# Substitutions in a nanobody modelled against bacterial ribonuclease P protein

The target is the protein component of bacterial ribonuclease P.

Target sequence: MARLTFRNEERIRKRADFQRISRVGAKIQTPHFRVTICPNGLSHSRLGVTVGKKIGSAVQRNRVKRLVREFFRLNKDALPGSSDLLVMAREGAGSLNFWQVSEELKGLFRGR

Starting nanobody, numbered sequentially along the chain: EVQLVESGGGLVQAGGSLRLSCAASGRTLSDAFAGWFRQAPGKERTFVARIGPSGSSTYYADSVKGRFTISRDNAKNTVYLQMNSLKPEDTAIYYCAAWWISSRRRFFWYWGQGTQVTVSS

The two are predicted to dock like this:
Amino acid sequence: MARLTFRNEERIRKRADFQRISRVGAKIQTPHFRVTICPNGLSHSRLGVTVGKKIGSAVQRNRVKRLVREFFRLNKDALPGSSDLLVMAREGAGSLNFWQVSEELKGLFRGR
Amino acid sequence: EVQLVESGGGLVQAGGSLRLSCAASGRTLSDAFAGWFRQAPGKERTFVARIGPSGSSTYYADSVKGRFTISRDNAKNTVYLQMNSLKPEDTAIYYCAAWWISSRRRFFWYWGQGTQVTVSS
């Protein structure tokens, strides 16, 4: 069954990995996010979240990160195979609730 | 169904060359990213190279820059990896992959079954 935790090995941490994924992955913009996705060939999917200072206060930025991580936790098993996912917040993301974040990002995982 | 089939692997002496092919069926790859990954014995699969939709851009892992060249022939629905100046460290199973975002904004990808490359010293 799907694990509902966000583990350390599921985090994209190294600068080199962020750079590679940014250059390698397919990109899509949603109203409040820019999402980059590529296959990784690992046994699990990984997430990196970027929320720039222009998005809002530290509280708002941390809230956005938490909501995107929550979305990933609940939906990572719906990805077809293992992938690296980079989510960059865009203007207005700080005002979203979890439902809004989930609906905006969920479309990437639908369809087979 | 989408299938990716690799070919061209084999045994080669260090310093030699091989050309890998990845033929796709079930979908044209012209609007997809395509690439190569490799898995050395006892290790996880790692990135080697990718080519963007319609061949517009390429990106290589540092360990293969200057030695490997990725290309595509959209008329043949095929992606290639030209591997020159091969080293024993390049020994691995090489996997083709293709990935894209559909018109309905969904992420898709597929893997091939892999082809063995063995570089003897």
């Amino acid at each position: 069954m799907a694990r509902l935790t966000f583990r350390n090995e599921e985090r994209i941490r190294k600068r080199a990995d962020f750079q590679r994924i940014s250059r390698v992955g397919a990109k899509i913009q949603t109203p409040h996010f820019r999402v980059t996705i590529c296959p990784n060939g690992l046994s699990h999917s990984r997430l990196g979240v970027t929320v720039g200072k222009k998005i809002g206060s530290a509280v708002q930025r941390n809230r956005v990160k938490r909501l995107v991580r929550e979305f990933f936790r609940l939906n990572k098993d719906a990805l077809p195979g293992s992938s690296d996912l980079l989510v960059m917040a865009r203007e207005g993301a700080g005002s979203l609730n979890f439902w809004q974040v989930s609906e905006e990002l969920k479309g990437l995982f639908r369809g087979r | 169904e989408v299938q990716l089939v690799e070919s061209g692997g084999g045994l080669v002496q260090a310093g030699g060359s091989l050309r890998l092919s990845c033929a796709a069926s079930g979908r044209t790859l012209s609007d997809a990213f395509a690439g190569w990954f490799r898995q050395a014995p006892g290790k996880e699969r790692t990135f080697v190279a990718r080519i963007g939709p319609s061949g517009s851009s390429t990106y290589y892992a540092d360990s293969v820059k200057g030695r490997f060249t990725i290309s595509r022939d959209n008329a043949k629905n095929t992606v290639y990896l030209q591997m020159n100046s091969l080293k024993p460290e390049d020994t691995a199973i090489y996997y083709c992959a293709a990935w894209w975002i559909s018109s309905r904004r969904r992420f898709f990808w597929y893997w091939g079954q892999g082809t063995q490359v063995t570089v003897s010293s």

Every structure and binding outcome here is a prediction from a modelled interface, not a measurement.

## Mutant 1: W99N

With W99N in CDR3, the nanobody is predicted to bind much more weakly than the starting design. Its Trp99 lies against target Val24, Cys38 and Pro39 and hydrogen-bonds to the Val24 backbone. With asparagine there, no reliable binding pose emerges. The small amide probably cannot replace the broad nonpolar face of the indole, and the starting design remains the current lead.

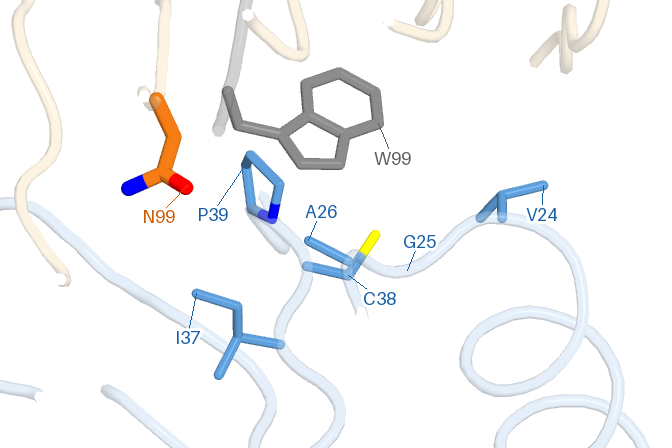
W99N, with the old side chain in gray, the new one in orange, and target residues including Val24, Cys38 and Pro39 in blue. Throughout, dashed lines are the polar contacts of just the one model drawn; the description keeps to bonds found in a majority of the models.

## Mutant 2: Y59V and R105N

Combining Y59V in CDR2 with R105N in CDR3 gives a predicted loss. The binder's Tyr59 spans target Arg20, Arg23 and Val24, whereas valine reaches only Arg23. Asn105 keeps the arginine's contact with target Ile28 but loses its hydrogen bond to the Gln29 backbone. The bond from binder Trp99 to target Val24 also disappears. Both side chains shrink, and either could be responsible.

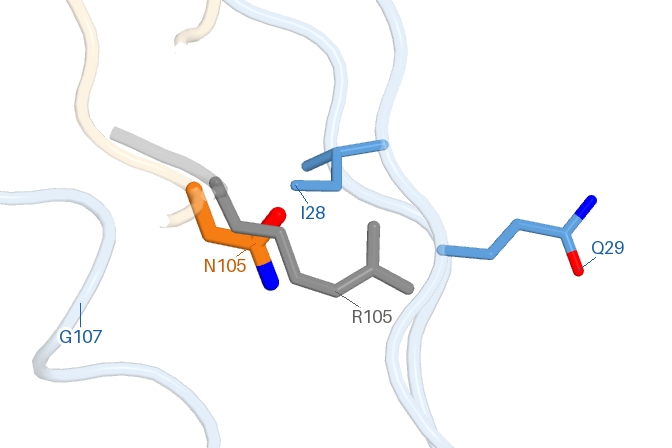
R105N beside target Ile28 and Gln29.

## Mutant 3: Y59D and F108Q

Y59D, paired with F108Q in CDR3, is predicted to destabilize the complex severely. Binder Asp59 forms a salt bridge with target Arg23, while Gln108 gives up the phenylalanine's contact with target Gly111 and only grazes Arg112. The pose shifts: binder Phe47 and Trp99 stop packing against target Val24, and binder Arg50 loses its bond to the Arg23 backbone. New contacts from binder Phe33, Ser57 and Thr58 apparently do not make up for this.

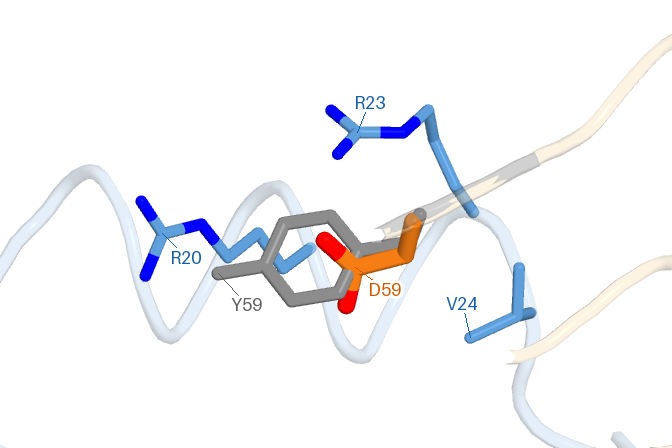
Y59D near target Arg20, Arg23 and Val24, with the old binder superimposed on the new pose.

## Mutant 4: R50Y and F107L

A large predicted loss follows R50Y in CDR2 together with F107L in CDR3. Binder Tyr50 trades the arginine's bond to the target Arg23 backbone for one to Arg20, and touches Val24 and Cys38. Binder Phe47 and Tyr59 lose hold of Val24, perhaps crowded out by the new ring. Binder Leu107 keeps target Ile37 but loses Cys38 and a main-chain hydrogen bond to target Leu108. The two effects cannot be separated.

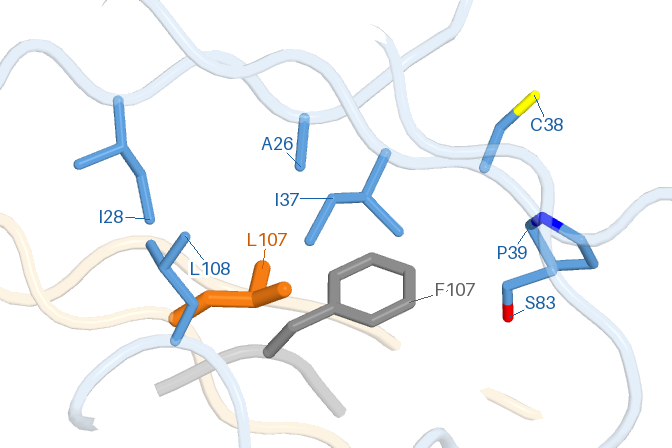
F107L among target Ile37, Cys38, Pro39 and Leu108.

## Mutant 5: F33N

The CDR1 substitution F33N is predicted to make the nanobody bind more tightly. Binder Phe33 rests on target Gly25 and Ala26, while asparagine only brushes these and Val24. Binder Ile101 gains contact with target Lys27, and binder Arg106 stops packing against target Arg110. Removing the ring may let CDR3 settle against the target strand, though the contacts do not establish this. This mutant becomes the current lead, and Asn33 is carried forward.

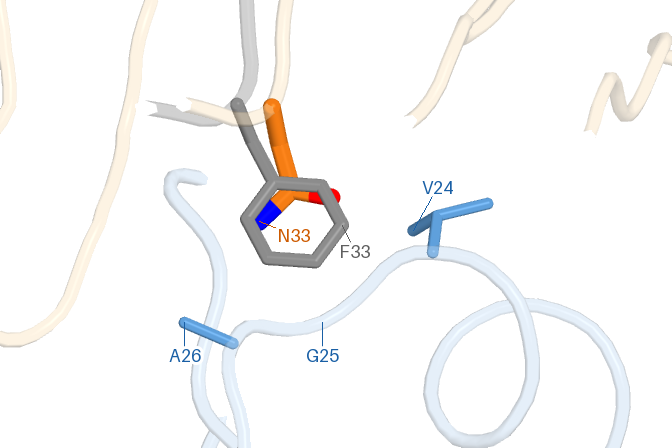
F33N beside target Val24, Gly25 and Ala26.

## Mutant 6: Y59E and R106Y

Y59E, together with R106Y in CDR3, is predicted to be very damaging. Binder Glu59 makes a salt bridge with target Arg23 but no longer covers Arg20. In the current lead, binder Arg106 hydrogen-bonds to the backbone of target Arg110 and Gly111; tyrosine only lies against them. An acid at position 59 has again accompanied a large predicted loss, suggesting that a charge pair is a poor exchange for the ring, although the accompanying substitution may contribute.

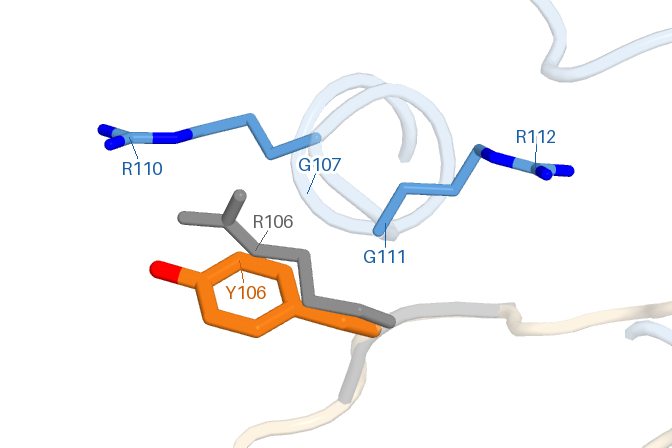
R106Y near target Arg110, Gly111 and Arg112.

## Mutant 7: F108H

On its own, F108H leaves predicted binding essentially unchanged. The binder's Phe108 leans on Arg112, the target's last residue, whereas histidine finds no lasting partner. Binder Arg106 regains its packing against target Arg110. The phenyl contact at this chain end seems to be worth little, and the current lead stays.

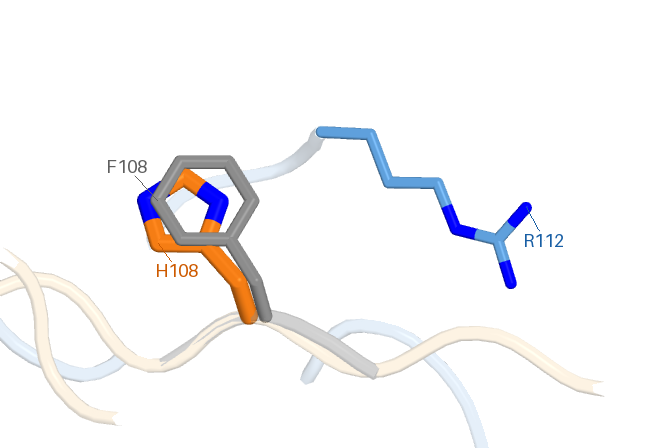
F108H beside target Arg112.

## Mutant 8: S57D

The CDR2 substitution S57D is predicted to be tolerated, with no gain. Binder Ser57 has no consistent target contact, and aspartate adds a salt bridge to target Arg23. Elsewhere, binder Arg106 loses its bond to the target Gly111 backbone. An ion pair at the rim may barely repay the cost of stripping water from its charges. The substitution is not kept.

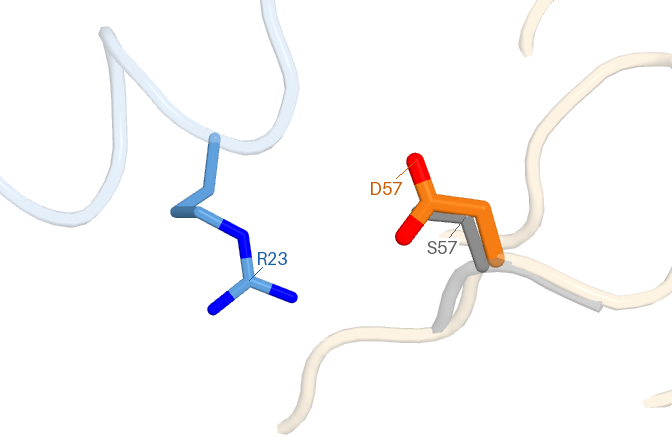
S57D beside target Arg23.

## Mutant 9: W99Y and F107V

The mutant carrying W99Y and F107V is predicted to bind worse than the current lead. Binder Tyr99 preserves the hydrogen bond to the target Val24 backbone and the contacts with Cys38 and Pro39, but packs against Gly25 in place of Val24. Binder Val107 keeps target Ile37 and Pro80 and exchanges Cys38 for Leu108. Both side chains are smaller than the originals, so either may fill this nonpolar patch less completely.

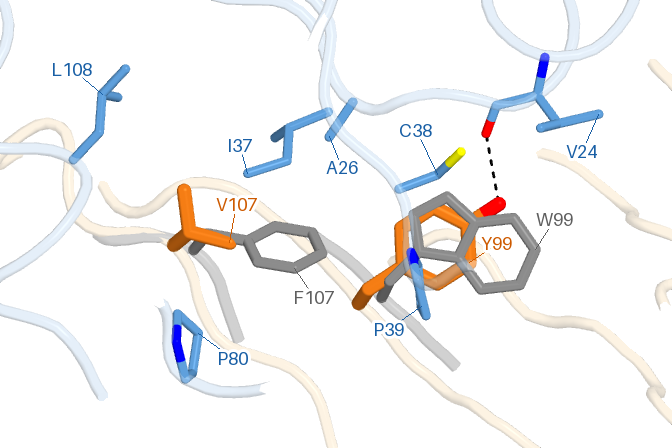
W99Y and F107V with target Val24, Ile37, Cys38, Pro39 and Pro80.

## Mutant 10: S56G

Predicted binding is about the same with S56G in CDR2. Neither serine nor glycine at this binder position engages the target steadily, so there is little to lose. Binder Arg106 packs against target Arg110 and drops its bond to Gly111, a bond that seems easily given up. The current lead is unchanged.

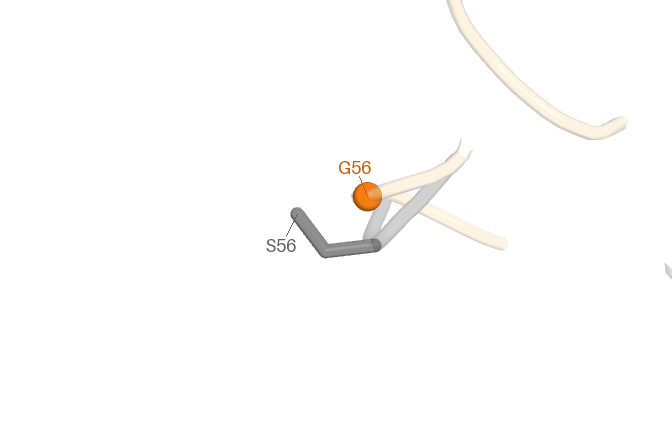
S56G, with no target residue near enough to be drawn.

## Mutant 11: Y59N and R106L

Together, Y59N and R106L are predicted to destabilize the complex. Binder Asn59 touches only target Val24, leaving the Arg20 and Arg23 side chains that the tyrosine covered. Binder Leu106 rests against target Arg110 and Gly111, but its side chain cannot hydrogen-bond to their backbone. Losing Tyr59 is the common thread with mutants 2, 3 and 6, although it is never the only change.

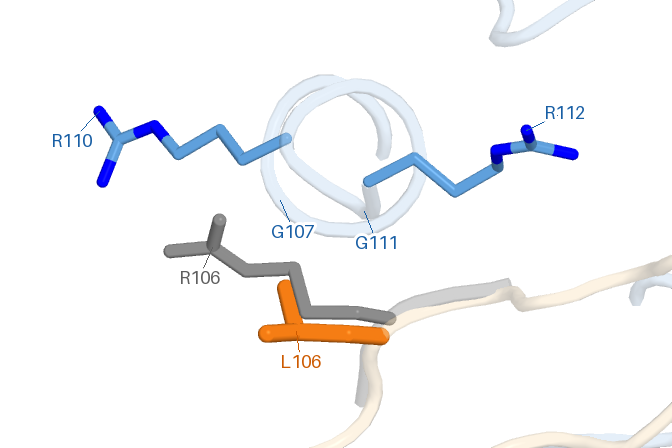
R106L near target Arg110, Gly111 and Arg112.

## Mutant 12: T58I and F107I

T58I in CDR2, combined with F107I, is predicted to make binding weaker. Binder Thr58 just reaches target Arg23, and isoleucine loses even that. Binder Ile107 behaves like the earlier valine, keeping target Ile37 and Pro80 and swapping Cys38 for Leu108. A branched side chain may fit this surface less well than a flat ring, but an effect of T58I on the CDR2 conformation cannot be excluded.

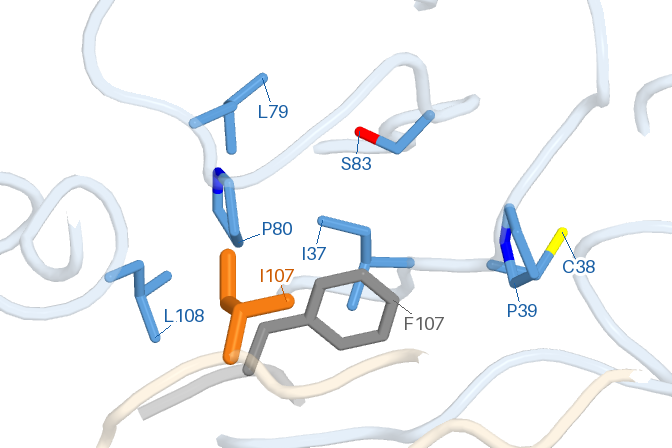
F107I among target Ile37, Cys38, Pro80 and Leu108.

## Mutant 13: R50H

R50H is predicted to be neutral. Binder His50 still packs against target Val24 but lacks the arginine's hydrogen bond to the Arg23 backbone. The main chain of binder Thr58 now bonds to Arg23, which may compensate. Unlike in the Tyr50 mutant, binder Phe47 and Tyr59 keep their contacts with Val24. The current lead retains Arg50.

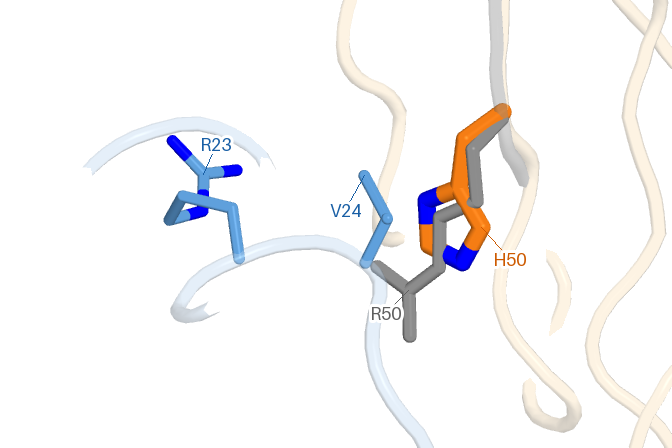
R50H beside target Arg23 and Val24.

## Mutant 14: R105N and F107Y

Pairing R105N with F107Y brings no appreciable predicted change. Binder Asn105 again holds target Ile28 without bonding to Gln29. Binder Tyr107 stays on target Ile37, leaves Cys38 and Pro80, and gains a hydrogen bond to Ser83. Unless the two effects cancel, the Gln29 bond is dispensable, which points to Y59V as the likelier cause of the loss in mutant 2. Neither substitution is kept.

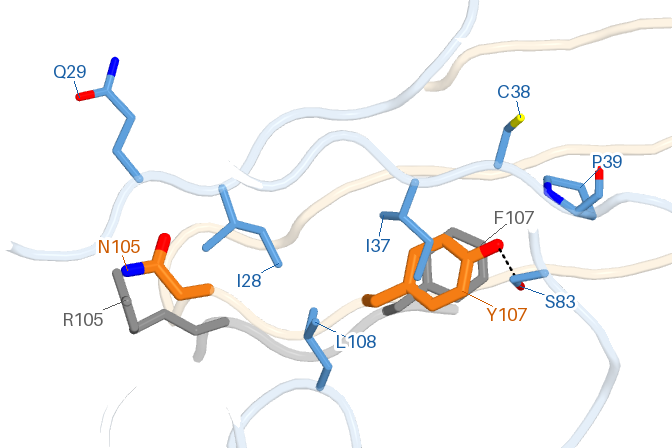
F107Y and R105N with target Ile28, Gln29, Ile37 and Ser83.

## Mutant 15: F108H and W109Q

F108H with W109Q, both in CDR3, gives a predicted gain. Binder His108 again has no steady partner. In the current lead, binder Trp109 lies against target Pro80, Gly81 and Arg112. Glutamine packs against Pro39, Pro80 and Gly81 and hydrogen-bonds to Ser83 and to the backbone of Pro80 and Ser82.

Because F108H alone was neutral on the same background, W109Q probably supplies the gain. Its slim amide can both donate and accept hydrogen bonds, which would suit a loop offering backbone groups and a serine hydroxyl. This mutant becomes the current lead, with both substitutions carried forward.

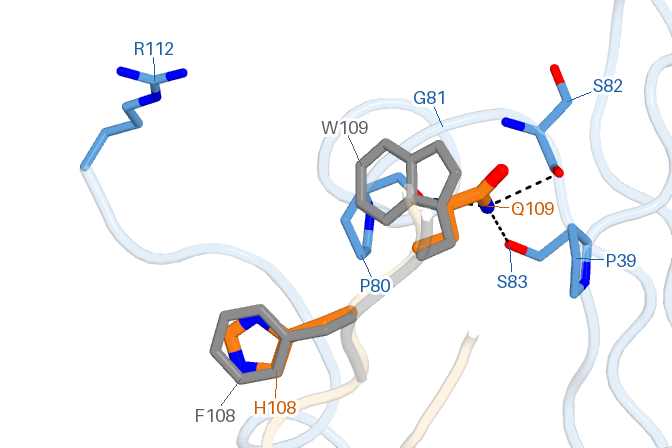
W109Q and F108H with target Pro39, Pro80, Gly81, Ser82, Ser83 and Arg112.

## Mutant 16: R106Y and F107Y

The pair R106Y and F107Y is predicted to bind about as well as the current lead. Binder Arg106 now only packs against target Arg110, and tyrosine extends this to Gly107 and Gly111. Binder Tyr107 loses target Cys38 but keeps Ile37, Pro80 and the main-chain bond to Leu108. Binder Gln109 loses its hold on Pro80, possibly offsetting the added packing. The tolerance of Tyr106 here casts more suspicion on Y59E in mutant 6, although the background differs.

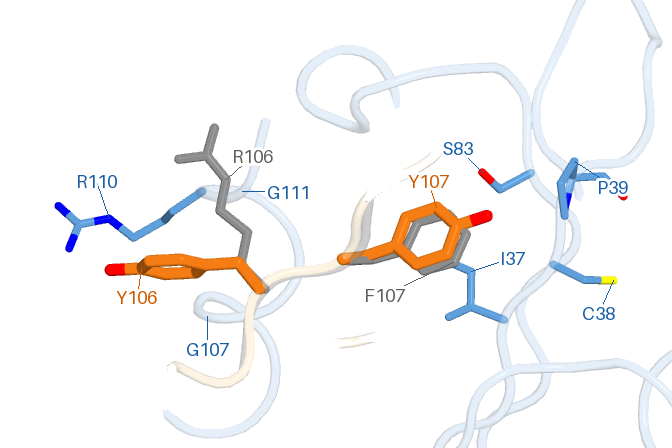
F107Y and R106Y near target Ile37, Cys38, Gly107, Arg110 and Gly111.

## Mutant 17: R105Y

R105Y is predicted to be tolerated, without improving on the current lead. Binder Tyr105 stays against target Ile28, and a main-chain hydrogen bond to target Leu108 replaces the bond to Gln29. Arginine, asparagine and tyrosine all maintain the Ile28 contact, so this position seems not to need a positive charge.

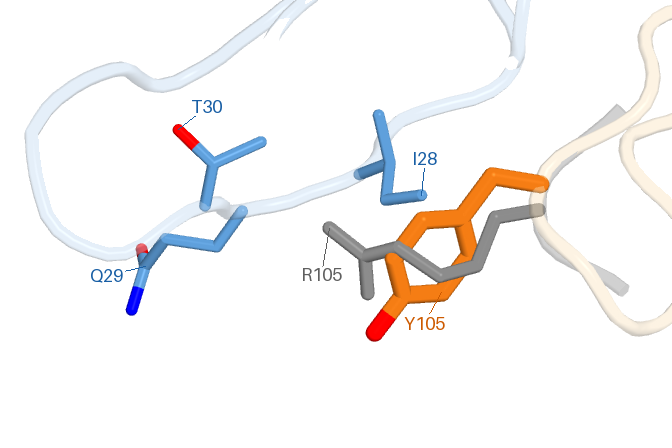
R105Y beside target Ile28, Gln29 and Thr30.

## Mutant 18: R50V and F107H

With R50V and F107H, the nanobody is predicted to bind far worse. Binder Val50 touches target Arg20 and Val24 but makes no bond to Arg23. Binder His107 keeps target Ile37 and Pro80 while losing Cys38 and the main-chain bond to Leu108. As in mutant 4, binder Phe47 and Tyr59 come away from Val24, and a new bond from binder Asn33 to its backbone does not rescue the design. Disturbed packing around Val24 and a polar ring against Ile37 are both plausible causes.

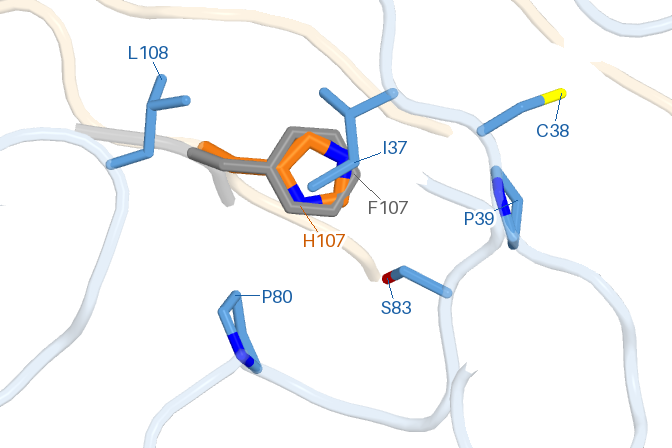
F107H among target Ile37, Cys38, Pro80 and Leu108.

## Mutant 19: R105Y and F107Y

R105Y and F107Y together leave predicted binding much as it is. Binder Tyr105 keeps target Ile28 and trades the Gln29 bond for one to Leu108. Binder Tyr107 preserves the contacts with target Ile37, Pro80 and the Leu108 backbone, but not Cys38. As in mutant 16, binder Gln109 lets go of Pro80, suggesting that the added hydroxyl may crowd it. The current lead stands.

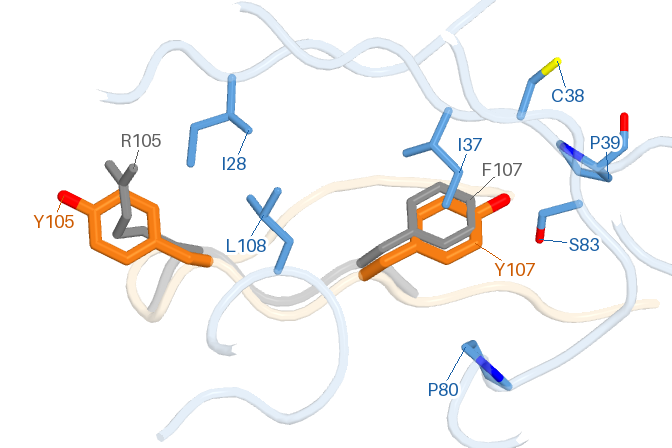
F107Y and R105Y with target Ile28, Ile37, Pro80 and Leu108.

## What this target wants from a binder

The best design is mutant 15, which carries F33N, F108H and W109Q and is predicted to bind much more tightly than the starting nanobody.

Final sequence: EVQLVESGGGLVQAGGSLRLSCAASGRTLSDANAGWFRQAPGKERTFVARIGPSGSSTYYADSVKGRFTISRDNAKNTVYLQMNSLKPEDTAIYYCAAWWISSRRRFHQYWGQGTQVTVSS

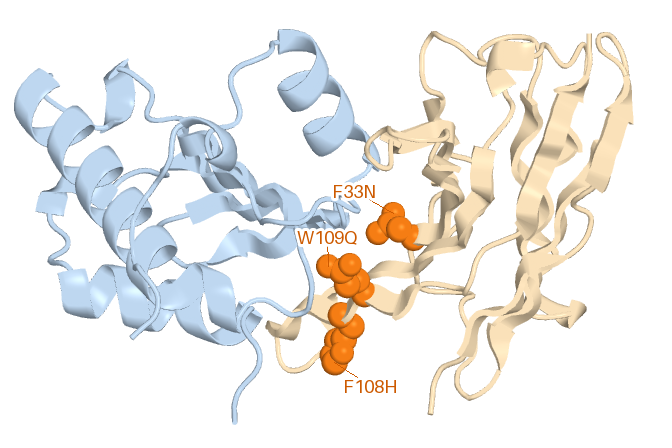
The final complex, with the target in pale blue, the binder in pale orange and the side chains that differ from the start as orange spheres.

The predictions favor a large aromatic side chain at binder position 99, best served here by tryptophan, over target Val24, Cys38 and Pro39. Binder Phe47 and Tyr59 should stay packed against Arg20 and Val24, with arginine or histidine at position 50 beside them. Position 107 appears to want phenylalanine or tyrosine against target Ile37, although the evidence for both 59 and 107 comes from double mutants. Binder Ile101 and the framework contacts along target Pro39 to Leu42 complete the interface but are untested.

Smaller polar side chains are favored in two places: asparagine at binder position 33, near target Gly25 and Ala26, and glutamine at 109, where it can hydrogen-bond to the stretch from Pro80 to Ser83. Binder positions 56, 57, 105, 106 and 108 accept some change without predicted benefit. The predictions argue against shrinking Trp99, replacing the ring at 107 with an aliphatic side chain or histidine, or loosening the packing around target Val24, and they give no reason to trade Tyr59 for a salt bridge to target Arg23.